Scientist: How does a nanobody hold on to a surface made mostly of loops, where prolines and an isoleucine lie among charged side chains and exposed backbone? That is the problem at this site on an ester cyclase from the Terrabacteria group.

The target sequence is: MSTSTNEAIYRRLIEEGFNQGNLAVCDEIVAAGALEHQRGGGGDGTEGAKNTIKYLRSVFADFHITIDELVAVGDKVWARQRGGGTNIGSFAGQPPTGKTAFIDVIDIARFENGKMVEHWGVADQLGMMQALGLMRSPAART

The starting nanobody is: DVQLQESGGGLVQAGGSLRLSCAASGSISDFLGIGWWRQAPGKEREFVARIDDDGNIELADSVKGRFTISIDSAENTLALQMNRLKPEDTAVYYCFANLGKVYWGQGTQVTVSS

Predicted complex (target, then binder):
Amino acid sequence: MSTSTNEAIYRRLIEEGFNQGNLAVCDEIVAAGALEHQRGGGGDGTEGAKNTIKYLRSVFADFHITIDELVAVGDKVWARQRGGGTNIGSFAGQPPTGKTAFIDVIDIARFENGKMVEHWGVADQLGMMQALGLMRSPAART
Amino acid sequence: DVQLQESGGGLVQAGGSLRLSCAASGSISDFLGIGWWRQAPGKEREFVARIDDDGNIELADSVKGRFTISIDSAENTLALQMNRLKPEDTAVYYCFANLGKVYWGQGTQVTVSS
């Protein structure tokens, strides 16, 4: 029961929040004190999740996350995903490139009482830099 | 969907100024970002300037100190003030808007003669 419920809640966060930009879903799904472990994320809690969604959608037009695999086990949801879009905002301090790219993302979310209380994630940031043409030889970049 | 219409392009001598305007059919305050790109003949479209939904401004290095981007909320328009224009600024200038999906204007020609 709780594992299939947690899977549905996680999918809702991805689709309504990240893919559609409905930040209010974070108030429903993410605990105010949720712990964010992902480096470079938008911070803890409900506001951290909103900040992450706003950032990604401001940097990538047509921003989209596709869940490739998802498993709910115990109080956690584990997802292999791809995310990205068209780079029309500043990424890694660089001017927009206009290129479209998607990268691999691994997400882990822990739930209590139907709310996300803890999150881990890794995104292929090097792969995004390379796909956007922002990662050349060190000599060419200076 | 959002429609964008640029105006204010034209022919100007090097060192001169032009002000481009972009009228939007939707409220700019609802956009995730709005700005300008340009494309010279035979070149890829390149970034010029943007304003995000927090009001943060970014300008391409090639135009910093010469171009200013602003929003007129009362007129619901985006402006690009271009000063000290150079022949290399010659291009079609496109307004763009990010609402999750990107919308482009038709473009306005800027020609800078030496």

Colleague: It has to cover the nonpolar patches while leaving polar groups with partners or water. Every structure and binding effect we discuss is computed, not measured.

At the start, binder framework residues W37 and F47 meet target P96, with W37 extending over T97 and G98. In CDR3, binder N98 hydrogen-bonds to the backbone of target R57, and binder G100 pairs backbone to backbone with target D62.

Scientist: What does K101Y do in the binder's CDR3?

Colleague: It is predicted to impair binding severely. The lysine only grazes target D62, yet with tyrosine the nanobody cannot be placed reliably. Losing a positive charge near that aspartate may be the cause.

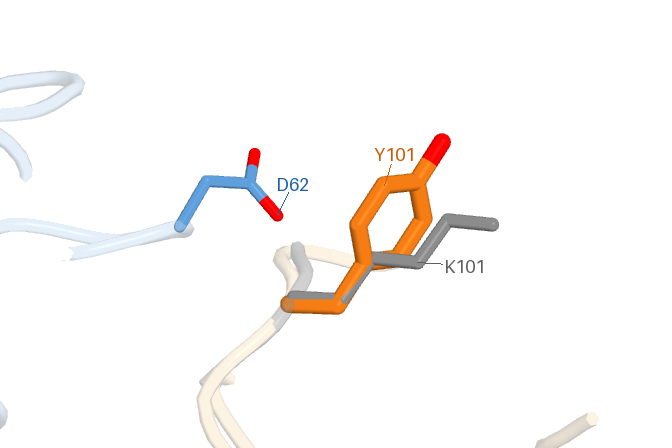
K101Y is overlaid on the earlier pose near target D62, with the old side chain gray, the new one orange and target residues blue. Each close-up shows one of several predicted models, with close polar atoms joined by dashes; the description keeps to bonds found in a majority of the models.

Scientist: And F96W, also in CDR3?

Colleague: The calculation strongly disfavors it. Binder F96 makes marginal contact with target I88, and the mutant has no dependable binding geometry. Perhaps the larger indole ring lacks room.

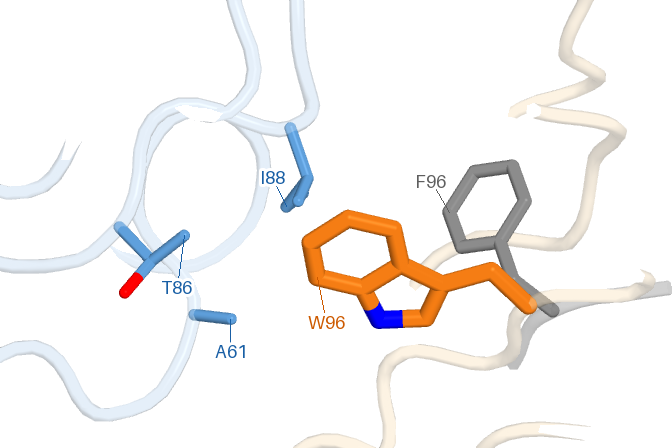
F96W is shown with target A61, T86 and I88.

Scientist: How about L32F in CDR1?

Colleague: That mutant is far inferior by the score. Leucine rests against target R57, whereas phenylalanine leaves the complex uncertain. A broad, rigid ring may fit beside the arginine less easily than a branched aliphatic chain.

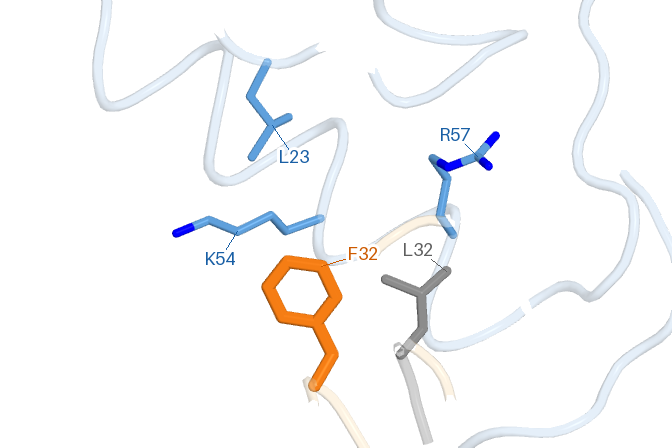
L32F appears alongside target L23, K54 and R57.

Scientist: What happens with E58L in CDR2?

Colleague: It is predicted to diminish binding sharply. The glutamate skims target S90, Q94, P95 and P96, and no convincing arrangement emerges with leucine. Such light contacts do not explain so large a loss.

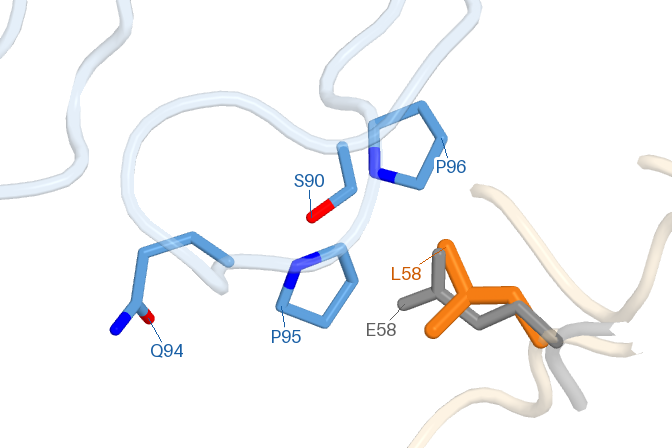
Target S90, Q94, P95 and P96 are drawn around E58L.

Scientist: And reversing a CDR2 charge with D53R?

Colleague: It is heavily disfavored by the calculation. Binder D53 lies just within reach of target K54, so arginine could turn attraction into repulsion, although the mutant's placement is too uncertain to tell.

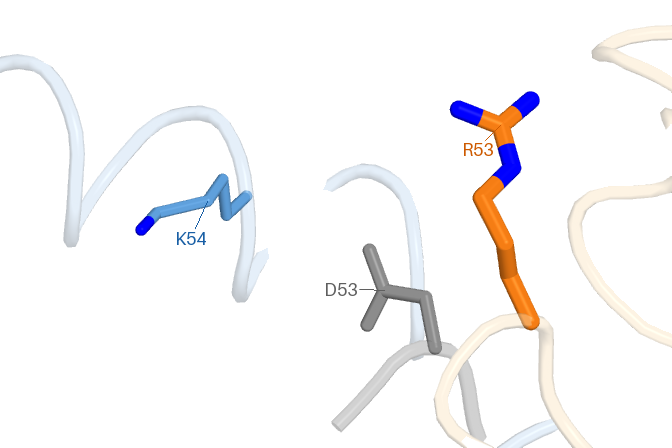
D53R is shown beside target K54.

Scientist: What does N98R do in CDR3?

Colleague: By the score it is far inferior, so the starting sequence remains the working design. Asparagine bonds to the backbone of target R57 and leans on target I88. Arginine yields no trustworthy complex, possibly because it is too long to reproduce that geometry.

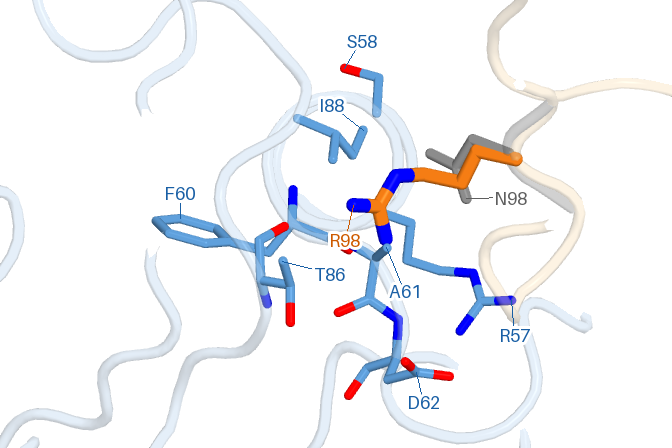
N98R is laid onto the earlier pose among target R57, S58, F60, A61, D62, T86 and I88.

Scientist: How does F96I fare in CDR3?

Colleague: It is predicted to improve binding, and this mutant becomes the working design. Isoleucine touches target I88 as lightly as phenylalanine does, but binder F47 gains contact with target P95. Given the tryptophan result, less bulk here may let the neighboring framework settle closer.

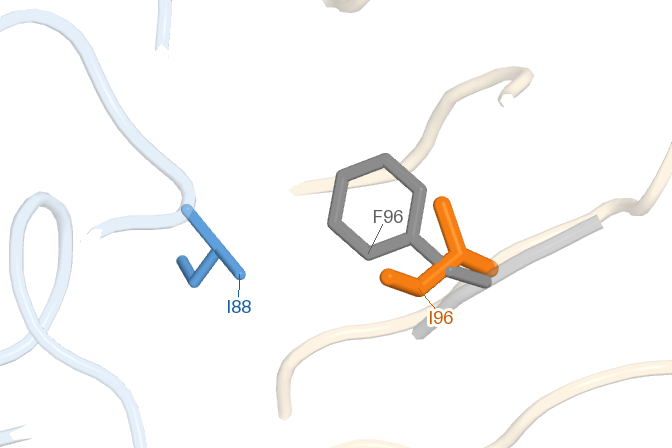
F96I is shown next to target I88.

Scientist: What about adding R50I in CDR2?

Colleague: The calculation favors it, and it joins F96I in the working design. Arginine lies against target G89 and P96, while isoleucine only brushes target I88 and G89. Contact decreases, so the benefit may come from no longer stripping water from a charged group beside an uncharged loop.

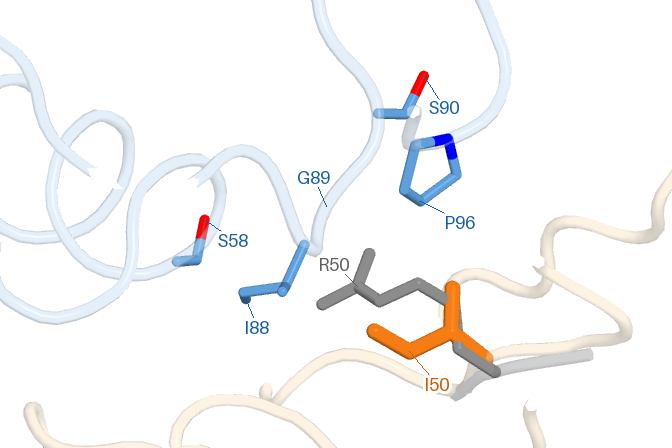
R50I appears with target S58, I88, G89, S90 and P96.

Scientist: And L32P in CDR1?

Colleague: That is predicted to impair binding. Leucine's close contact with target R57 gives way to glancing contact with target R57 and S58. Binder E58 gains contact with target S90, and binder N98 with target A61, without making up the difference. Proline probably lacks the reach, and may also constrain the loop.

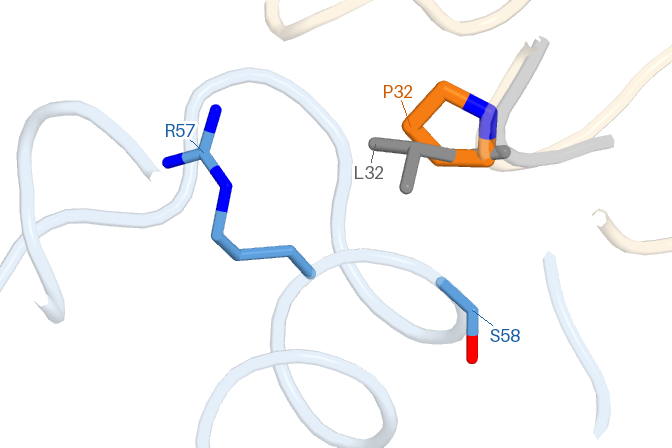
L32P is drawn with target R57 and S58.

Scientist: What does the CDR2 mutation E58K give?

Colleague: A mutant far inferior by the score. In the working design, the glutamate sits against target P95. Lysine keeps that contact and adds a hydrogen bond to the backbone of target G93, so the contacts do not account for the loss. The negative charge itself may matter.

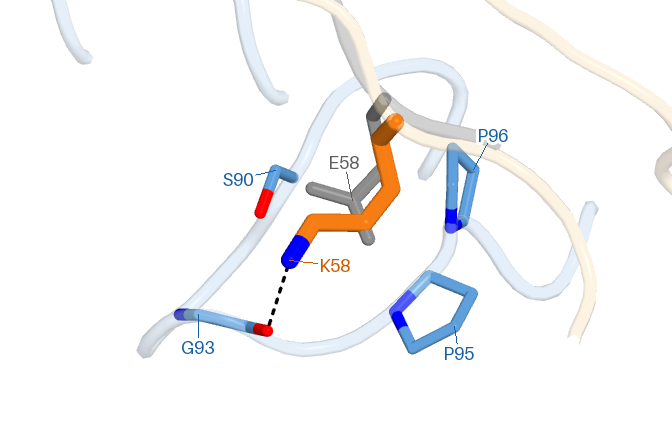
E58K is shown near target S90, G93, P95 and P96.

Scientist: And E58Y at the same position?

Colleague: It is predicted to diminish binding, though less than lysine. Tyrosine trades target P95 for S90, while binder I50 gains contact with target P96. Leucine, lysine and tyrosine all lose to glutamate, which suggests a role for its carboxylate. Binder E58 stays.

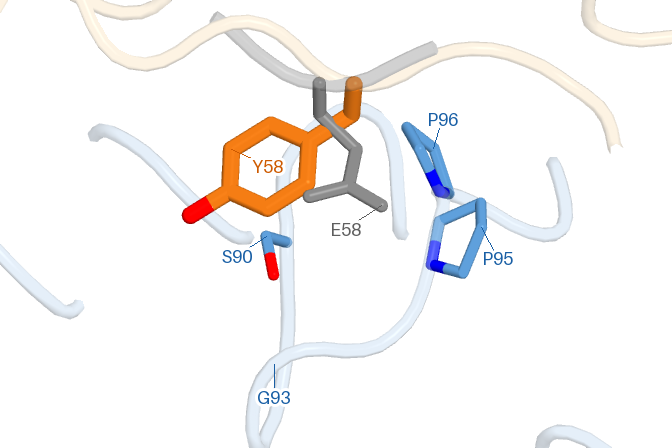
Target S90, G93, P95 and P96 accompany E58Y.

Scientist: How does N98F do in CDR3?

Colleague: The calculation disfavors it strongly. Phenylalanine's side chain cannot make asparagine's hydrogen bond to the backbone of target R57, and no reliable model shows whether it still meets target I88. Together with arginine, it points to a need for a compact polar residue.

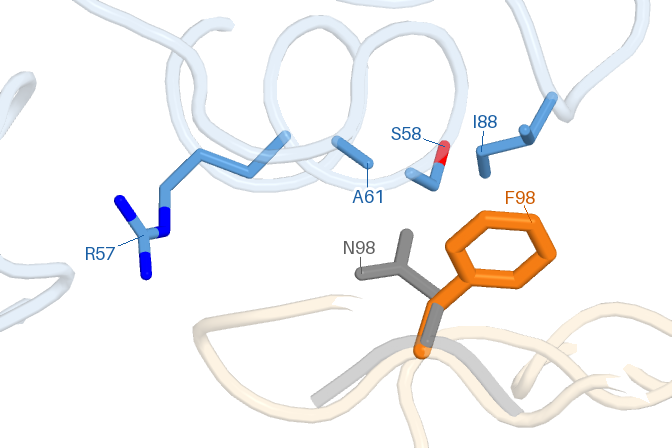
N98F is superimposed on the earlier pose with target R57, S58, A61 and I88.

Scientist: What about I96M in that loop?

Colleague: It is about level by the score, so isoleucine stays. Methionine turns a faint touch on target I88 into firmer contact, but the cost of ordering its flexible chain may cancel the gain.

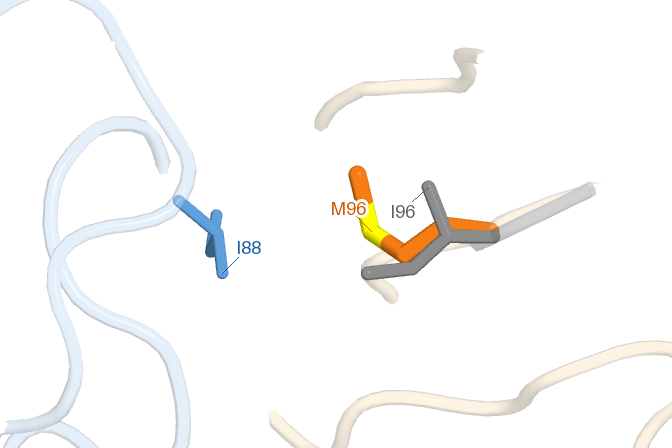
I96M is drawn beside target I88.

Scientist: And V102L, farther along CDR3?

Colleague: This mutation is predicted to boost binding and enters the working design. Valine, which meets both target A61 and I88 at the start, by now rests only against A61. Leucine spans both, and binder N98 also gains contact with target A61. The extra carbon plausibly covers this nonpolar patch more fully.

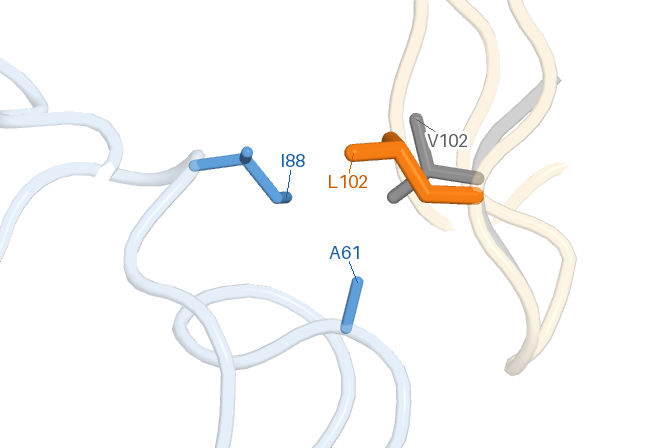
V102L is shown with target A61 and I88.

Scientist: What does D54F do in CDR2?

Colleague: Predicted binding is essentially unchanged, so the mutation is not kept. Binder D54 has no persistent target contact, whereas phenylalanine lies against target K54 and Y55. The added contact brings no evident benefit.

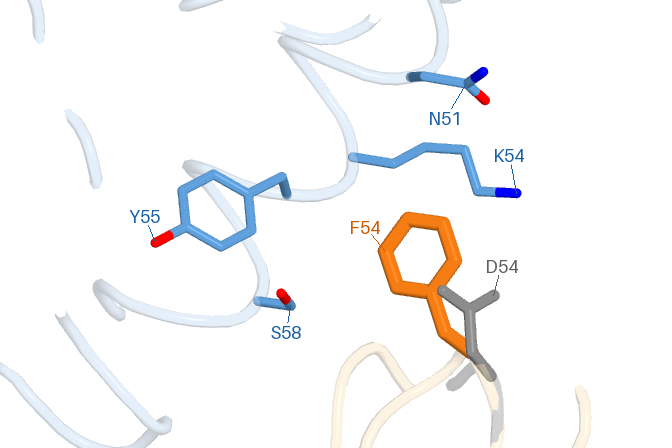
D54F appears with target N51, K54, Y55 and S58.

Scientist: Which design comes out best overall?

Colleague: The one carrying R50I, F96I and V102L. It is far superior to the start by the score, and its interface is modelled with confidence.

Its sequence is: DVQLQESGGGLVQAGGSLRLSCAASGSISDFLGIGWWRQAPGKEREFVAIIDDDGNIELADSVKGRFTISIDSAENTLALQMNRLKPEDTAVYYCIANLGKLYWGQGTQVTVSS

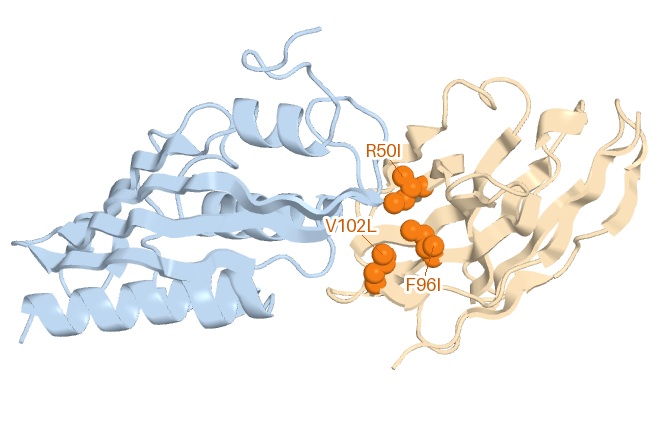
The whole final complex shows the target in pale blue and the binder in pale orange, with the R50I, F96I and V102L side chains as orange spheres.

Scientist: So what does this target want from a binder?

Colleague: The predictions favor nonpolar cover around hydrogen bonds to the target's backbone. The binder's aromatic W37 and F47 together cover target P95 through G98, and binder L32 lies against target R57 and S58. The binder's compact, polar N98 bonds to target R57, while the backbone of binder G100 pairs with target D62.

Aliphatic side chains are favored around target I88: leucine at binder position 102, where it also covers target A61, isoleucine at 50, and isoleucine or methionine at 96. The calculation also prefers keeping binder D53 and K101 near opposite charges, and binder E58 beside target P95.

On the binder, it argues against aromatic bulk at 96, phenylalanine or proline at 32, large residues at 98, and charge reversal at 53 or 58. An extra contact alone is no assurance of better predicted binding.